# Designing a nanobody against cytochrome b6

Target, cytochrome b6 from an unclassified Candidatus Omnitrophota bacterium (possibly one domain): MFLPALTYLWPVTRRGPVGGMVEVGREDDLAVWGAKKISIGESPMILLRTPQSFKAYSAVCTHLGCLVEWSADKRLIECPCHAGFFDVEGRVISGPPPKSLVGHTVRVVDGKIFVKL

Starting nanobody: QVQLVETGGGSVQAGDSLTLSCAASERIDNAVILGWYRQVPGKEREPVAALIIDGGRTNYADSVEGRFTISRDNAKNTMYLRMSSLKPEDTAVYYCAAYVIDDNDGPYLYWGQGTQVTVSS

Predicted starting complex, target first:
Amino acid sequence: MFLPALTYLWPVTRRGPVGGMVEVGREDDLAVWGAKKISIGESPMILLRTPQSFKAYSAVCTHLGCLVEWSADKRLIECPCHAGFFDVEGRVISGPPPKSLVGHTVRVVDGKIFVKL
Amino acid sequence: QVQLVETGGGSVQAGDSLTLSCAASERIDNAVILGWYRQVPGKEREPVAALIIDGGRTNYADSVEGRFTISRDNAKNTMYLRMSSLKPEDTAVYYCAAYVIDDNDGPYLYWGQGTQVTVSS
Repeated sequence: MFLPALTYLWPVTRRGPVGGMVEVGREDDLAVWGAKKISIGESPMILLRTPQSFKAYSAVCTHLGCLVEWSADKRLIECPCHAGFFDVEGRVISGPPPKSLVGHTVRVVDGKIFVKL
Repeated sequence: QVQLVETGGGSVQAGDSLTLSCAASERIDNAVILGWYRQVPGKEREPVAALIIDGGRTNYADSVEGRFTISRDNAKNTMYLRMSSLKPEDTAVYYCAAYVIDDNDGPYLYWGQGTQVTVSS
């Protein structure tokens, strides 16, 4: 006759967010072909609106880690340190950057923009 | 719709020079960036050189800086890539490209068909 032997695992209490979506603004606050600098935690990002969708990228240039900027007249993401350019899909068009910007998921719900870290 | 055609590819020895040409079927008045890319089989197409139309600035991949020169002749709707001090590592298919802003439809990236460059040791 056995009492059940309970092997106790200490409960692991998870604190804080686990890769969730963060509200970063409203849909109507960003014009088509406009961009906004945002931060989620300590991660600098650029939020871009195209006629088809919202896009979010890490703002950290893949060449030497400078912060990129949006050029609305050229519809390009520019790294100011060595004049590198990325297209609206975050792909390298010109200059020294060796790879695309890191992309982040964007959702729009009830006119609010959410970005996944 | 713009068509781009590369010419001037071929086989050369290490240390040689070669000039590629890219002719456009029509003048590209709304081009923002003209560029050259290359692709080694099994790898992604990589940027090599670019000419930013506004201001005439040029950018180069680190691996070709100081050896390659991009230029254009607007009267002939042609851009060039002068390649000097060629290395076997420069062996690839070279593509010309144009990044164009048309209206509010968004930017477009037009590609040529490619021309082979082979550099022997």

The target site spans helical Asp73 and Lys74, strand residues including Trp33, Arg75, Leu76 and Phe85, and loops including Val92 to Pro97. Numbering is sequential along each chain, not by an antibody scheme.

Every structure and binding effect here is computed, not measured. Each candidate makes one change to the template, the best nanobody so far.

## 1. G106D

Problem: Gly106, in the nanobody's CDR3 loop, only grazes target Trp33 and Arg75. What does aspartate do here?

Solution: The candidate scores above the start and becomes the template. Asp106 merely brushes target Trp33 and Pro51, but binder Asp105 gains a backbone hydrogen bond to target Arg75. Binder Tyr99 and Leu109 gain packing, while Val32 leaves target Lys74. Replacing flexible glycine may settle the loop.

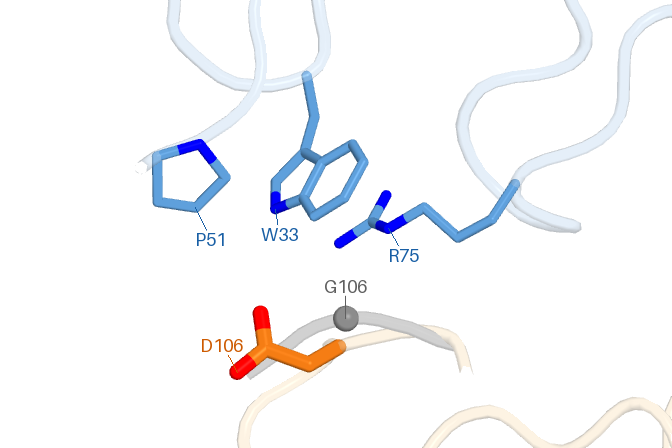
G106D near target Trp33, Pro51 and Arg75, with the old side chain gray, the new orange and target residues blue. The close-ups each come from a single predicted structure, whose polar contacts are dashed; the description keeps to bonds found in a majority of the models.

## 2. Y99V

Problem: CDR3 Tyr99 hydrogen-bonds to the backbone of target Arg75 and packs against Arg75, Leu76, Asp87 and Ile93. How does valine compare?

Solution: It scores far below the template, with no reliable binding geometry. Valine probably lacks the reach to cover this patch and has no hydroxyl for the bond.

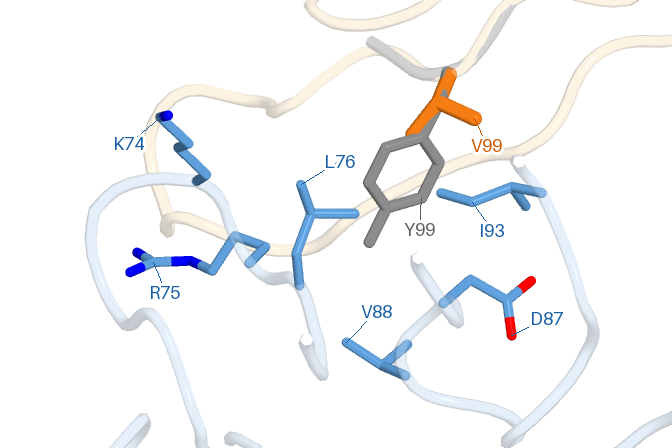
Y99V overlaid on the template's pose, with target Arg75, Leu76 and Ile93.

## 3. A50L

Problem: Ala50, in CDR2, rests against target Ser94. What follows from leucine?

Solution: The change is predicted to be severely damaging, and the nanobody's placement becomes uncertain. A space suited to a methyl group may be too tight for leucine.

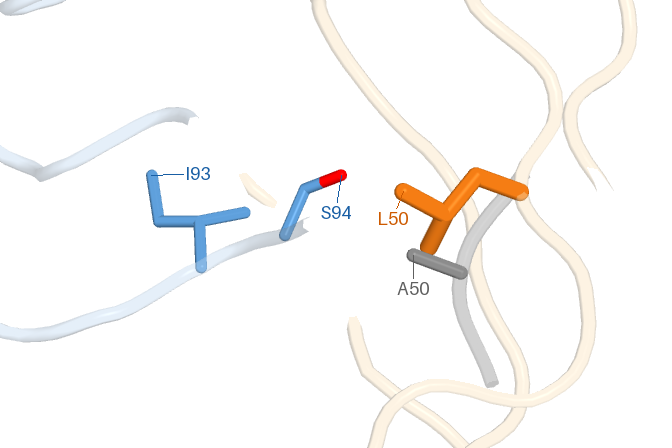
A50L beside target Ile93 and Ser94.

## 4. Y99I

Problem: Binder Tyr99 links the backbone of target Arg75 with the Leu76 and Ile93 surface. How does isoleucine fare?

Solution: This candidate scores far below the template and yields no dependable complex. Hydrophobicity alone apparently cannot replace the ring and hydroxyl.

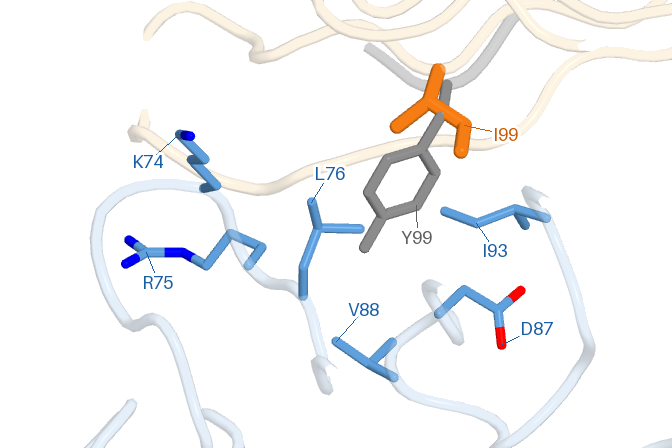
Y99I overlaid on the template's pose, with target Arg75, Leu76 and Ile93.

## 5. I33T

Problem: CDR1 Ile33 packs against target Leu76, Phe85 and Ile93. What is the effect of threonine?

Solution: Threonine is predicted to be highly damaging, leaving no trustworthy pose. It keeps the branched shape but is shorter and polar, likely a poor match for three hydrophobic partners.

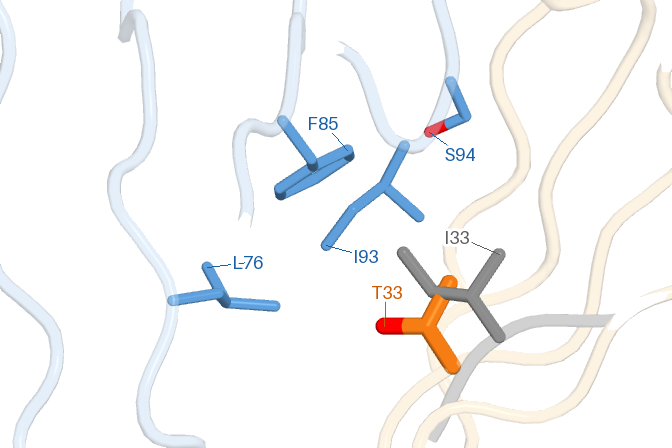
I33T among target Leu76, Phe85 and Ile93.

## 6. V32W

Problem: CDR1 Val32 touches target Leu76. What happens with tryptophan?

Solution: The change is predicted to be tolerated, without advantage, so the template stays. Trp32 lies against target Lys74, whose backbone gains a hydrogen bond from binder Tyr99. Binder Tyr99 and Pro107 lose some packing, so gains and losses may cancel.

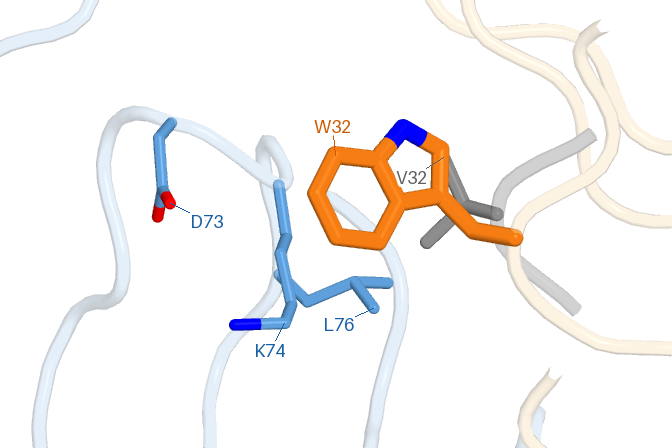
V32W near target Asp73, Lys74 and Leu76.

## 7. P107R

Problem: CDR3 Pro107 nestles against target Trp33, Arg75 and Val88. How does arginine perform?

Solution: It scores far below the template, and no credible arrangement emerges. Losing proline's compact, rigid ring may unsettle the loop, and a positive charge near target Arg75 could add to the cost.

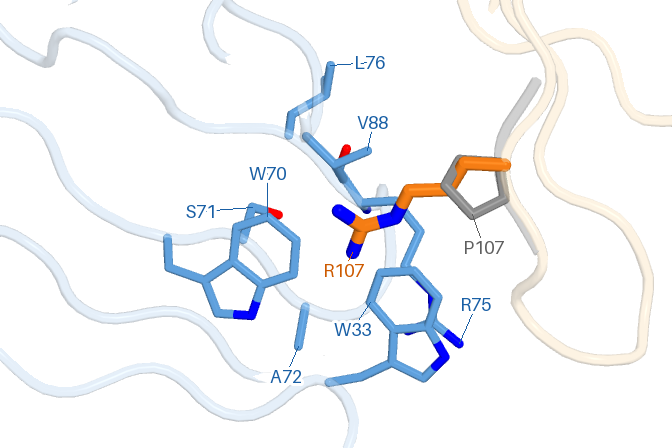
P107R overlaid on the template's pose, with target Trp33, Arg75 and Val88.

## 8. Y99T

Problem: Binder Tyr99 offers a hydrogen bond to target Arg75 and packing against Leu76 and Ile93. What does threonine do?

Solution: The prediction is heavily damaging, with the binding mode unresolved. Threonine has a hydroxyl, but probably holds it too close to its own backbone to reach the target.

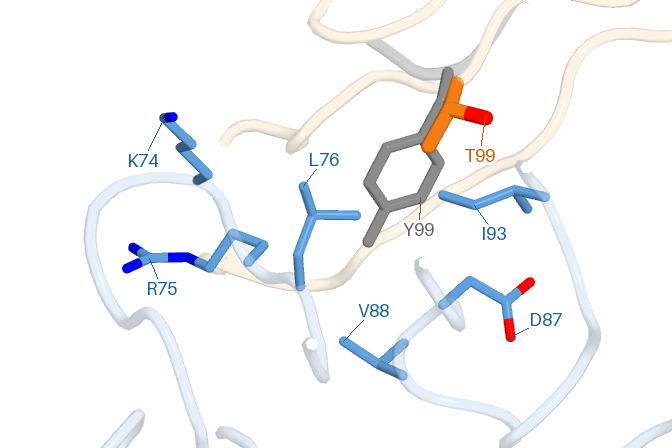
Y99T overlaid on the template's pose, with target Arg75, Leu76 and Ile93.

## 9. P107Y

Problem: Binder Pro107 contacts target Trp33, Arg75 and Val88. How does tyrosine compare?

Solution: Tyrosine scores far below proline and gives no convincing complex. Its ring is bulkier and does not restrain the backbone, so charge is unlikely to be the whole explanation at this position.

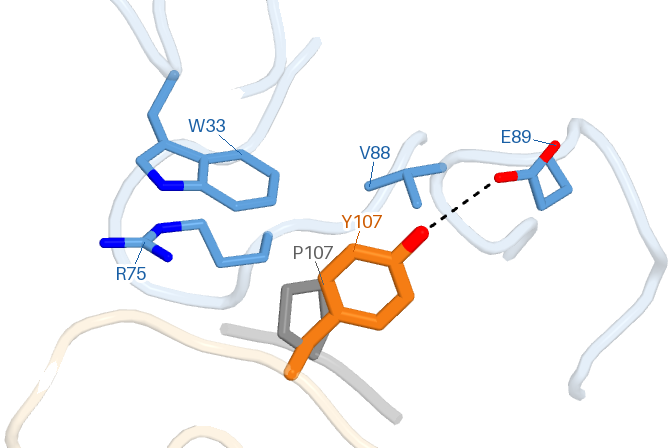
P107Y near target Trp33, Arg75 and Val88.

## 10. D105N

Problem: CDR3 Asp105 makes a backbone hydrogen bond with target Arg75. What follows from asparagine?

Solution: The candidate scores level with the template, which is retained. Asn105 keeps the bond, suggesting that the negative charge contributes little.

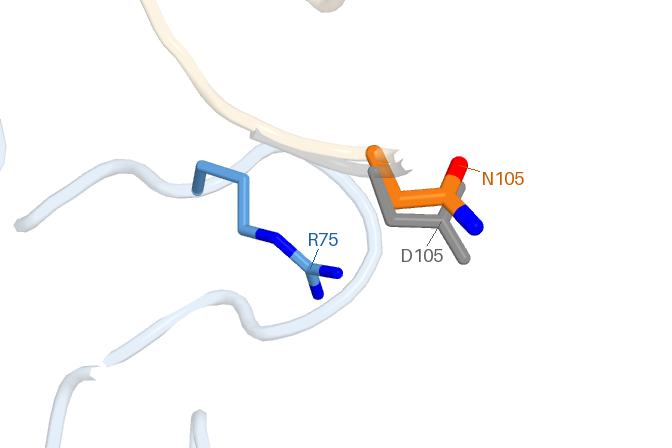
D105N beside target Arg75.

## 11. P107L

Problem: Binder Pro107 sits against target Trp33 and Val88, alongside Arg75. How does leucine fare?

Solution: Leucine is predicted to be very damaging, and the nanobody cannot be placed with confidence. A nonpolar side chain seems insufficient without proline's shape or stiffness.

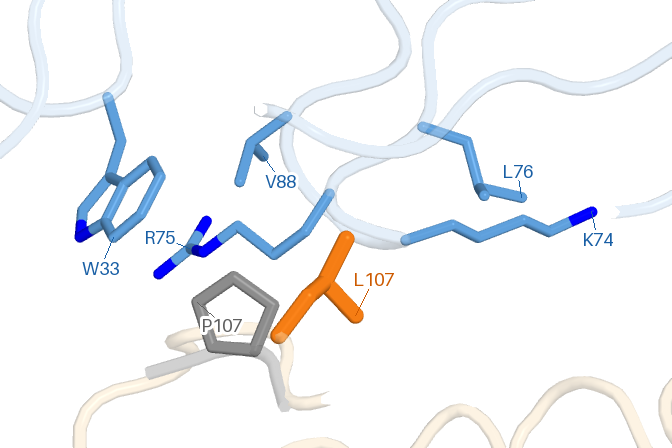
P107L overlaid on the template's pose, with target Trp33, Arg75 and Val88.

## 12. D105G

Problem: Binder Asp105 meets target Arg75 through a backbone hydrogen bond. What happens with glycine?

Solution: This candidate scores above the template and replaces it. Gly105 keeps the same bond, so the contacts do not explain the gain. Glycine may adopt the required backbone angles more easily.

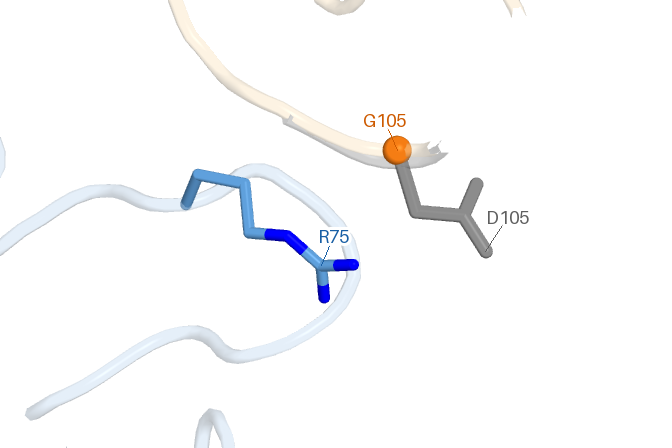
D105G beside target Arg75.

## 13. L109S

Problem: CDR3 Leu109 packs against target Arg91 and Ile93. What is the effect of serine?

Solution: Serine is predicted to be advantageous and is carried forward, although it makes no lasting target contact. Binder Val32 shifts from target Leu76 to Lys74, and binder Tyr99 trades packing on target Arg75 for a hydrogen bond to the Lys74 backbone. Binder Asp54 loses its salt bridge to target Lys74. Removing bulk may let the nanobody seat differently.

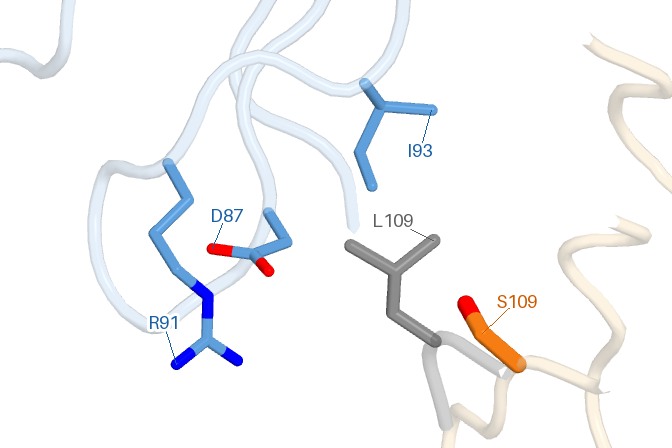
L109S near target Asp87, Arg91 and Ile93.

## 14. I33V

Problem: Binder Ile33 spans target Leu76, Phe85 and Ile93. What does valine, one carbon smaller, do?

Solution: It scores below the template. Val33 reaches only target Ile93, and binder Tyr99 loses its bond to target Lys74, though Tyr99 and binder Pro107 gain packing. As with threonine, a shorter side chain appears to underfill the hydrophobic patch.

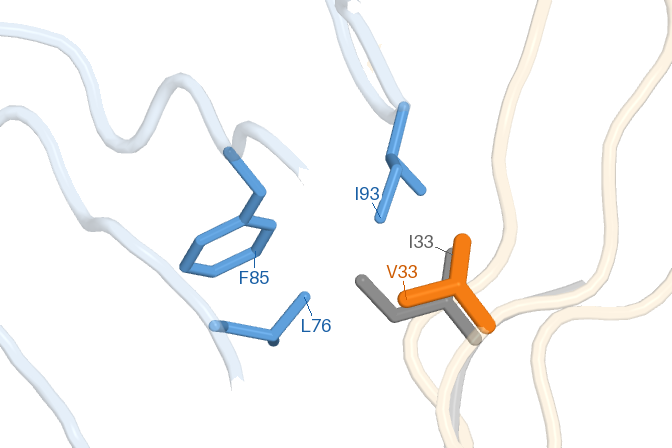
I33V among target Leu76, Phe85 and Ile93.

## 15. I101E

Problem: CDR3 Ile101 lies against target Lys74 and Arg75. How does glutamate perform?

Solution: Despite those positive neighbors, glutamate is predicted to be strongly damaging, with no settled pose. Isoleucine probably covers their hydrocarbon stems, a role that suits a carboxylate poorly. Target Asp73 might also repel it.

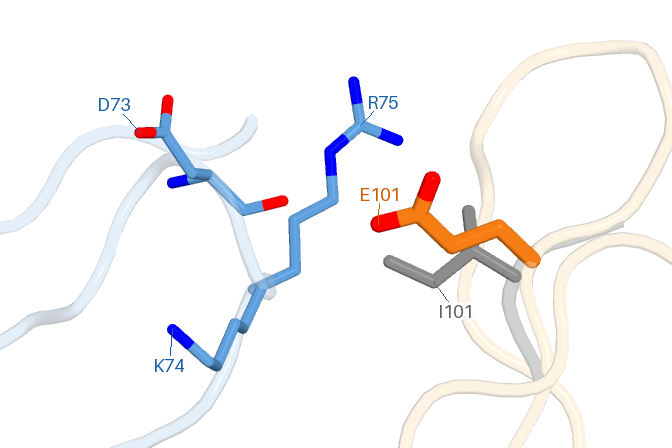
I101E near target Asp73, Lys74 and Arg75.

## 16. G105V

Problem: Binder Gly105 forms a backbone hydrogen bond with target Arg75. What follows from valine?

Solution: The candidate scores far below the template. Val105 loses the bond and only skims target Trp33, Pro51 and Gln52. Binder Asp103 and Asp106 gain hydrogen bonds to target Trp33 and Thr50, respectively, but binder Tyr99 and Ile101 both release target Lys74. Valine's branching next to the backbone may disfavor a loop shape open to glycine, aspartate and asparagine.

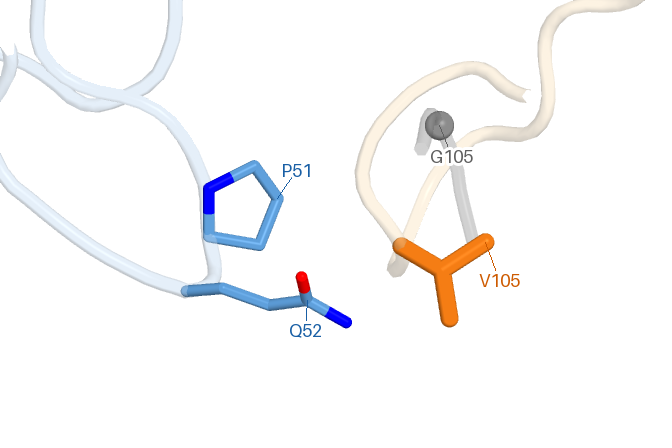
G105V with the earlier binder overlaid on the new pose, near target Pro51 and Gln52.

## 17. D106E

Problem: Binder Asp106 lightly touches target Trp33 and Pro51. How does glutamate compare?

Solution: The change is predicted to be neutral, and the template stands. Glu106 brushes the same residues plus target Gln52. Side-chain length seems to matter little at this loosely engaged position.

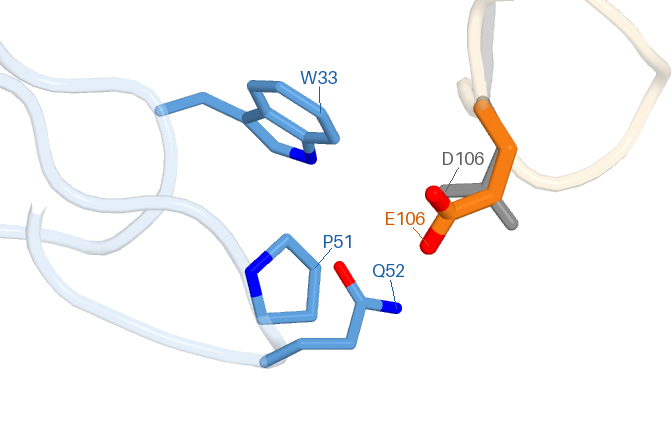
D106E near target Trp33, Pro51 and Gln52.

## 18. Y99V

Problem: Binder Tyr99 now hydrogen-bonds to the backbones of target Lys74 and Arg75 and packs against Leu76 and Ile93. What does valine do in this template?

Solution: Again it scores far below tyrosine, without a reliable pose. The intervening CDR3 changes do not appear to relieve the need for tyrosine's reach and hydroxyl.

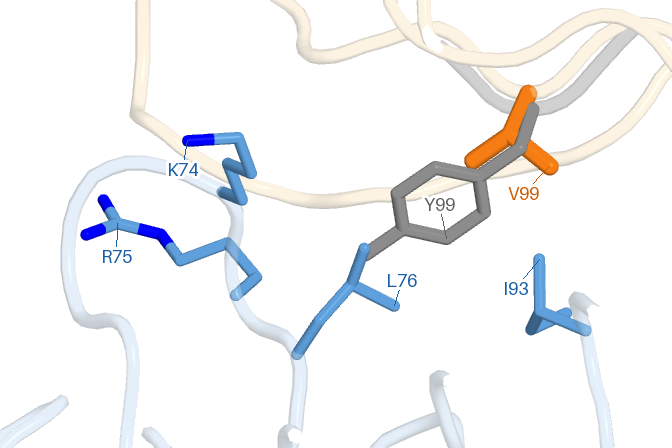
Y99V overlaid on the template's pose, with target Lys74, Arg75, Leu76 and Ile93.

## 19. P107V

Problem: Binder Pro107 now rests on target Trp33 and Arg75. How does valine fare?

Solution: Valine is predicted to be severely damaging, leaving the complex ill-defined. Since even a similarly sized residue scores poorly, proline's ring and backbone restraint are the likeliest explanation for all the results here.

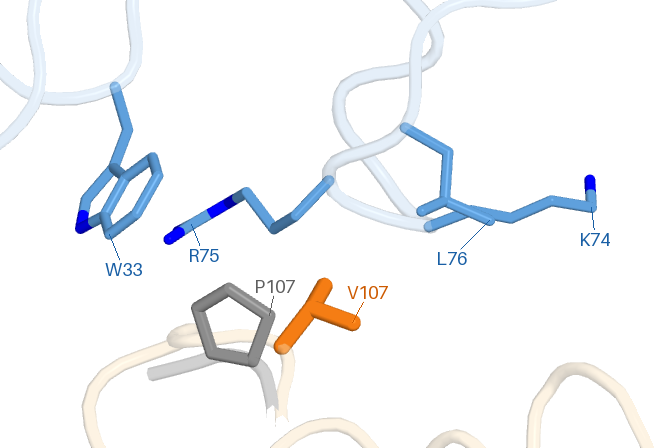
P107V near target Trp33 and Arg75.

## The resulting design

The best design is candidate 13, carrying D105G/G106D/L109S. It scores far above the start, and its predicted interface is moderately confident.

Final nanobody: QVQLVETGGGSVQAGDSLTLSCAASERIDNAVILGWYRQVPGKEREPVAALIIDGGRTNYADSVEGRFTISRDNAKNTMYLRMSSLKPEDTAVYYCAAYVIDDNGDPYSYWGQGTQVTVSS

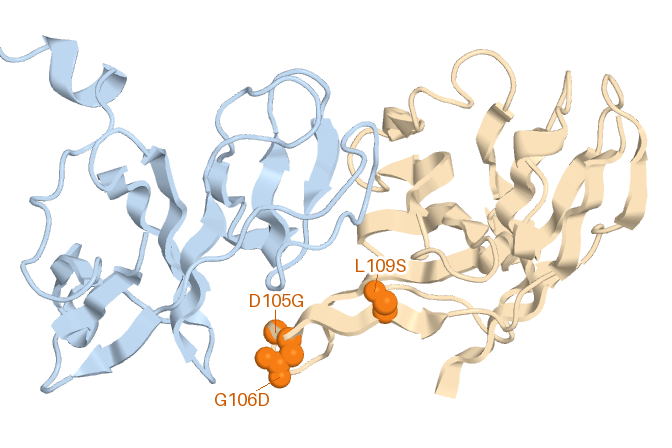
The final complex, with the target pale blue, the binder pale orange and side chains that differ from the start as orange spheres.

## What this target wants

The predictions favor keeping the binder's main contacts: Tyr99 reaching the backbone of target Lys74 and Arg75, Ile33 filling the target's Leu76, Phe85 and Ile93 patch, nonpolar Ile101 along target Lys74 and Arg75, rigid Pro107 against target Trp33, and small Ala50 against target Ser94. Binder Tyr37 and Asn59 also hydrogen-bond to the target loop from Ile93 to Gly95, but are untested.

The predicted gains come from CDR3 positions with little side-chain contact in the final model: glycine at 105, an acidic residue at 106 and serine at 109. Binder position 32 accepts extra bulk without benefit.

The predictions argue against shortening binder residues 33 or 99, enlarging 50, putting a negative charge at 101, placing valine at 105 or replacing Pro107.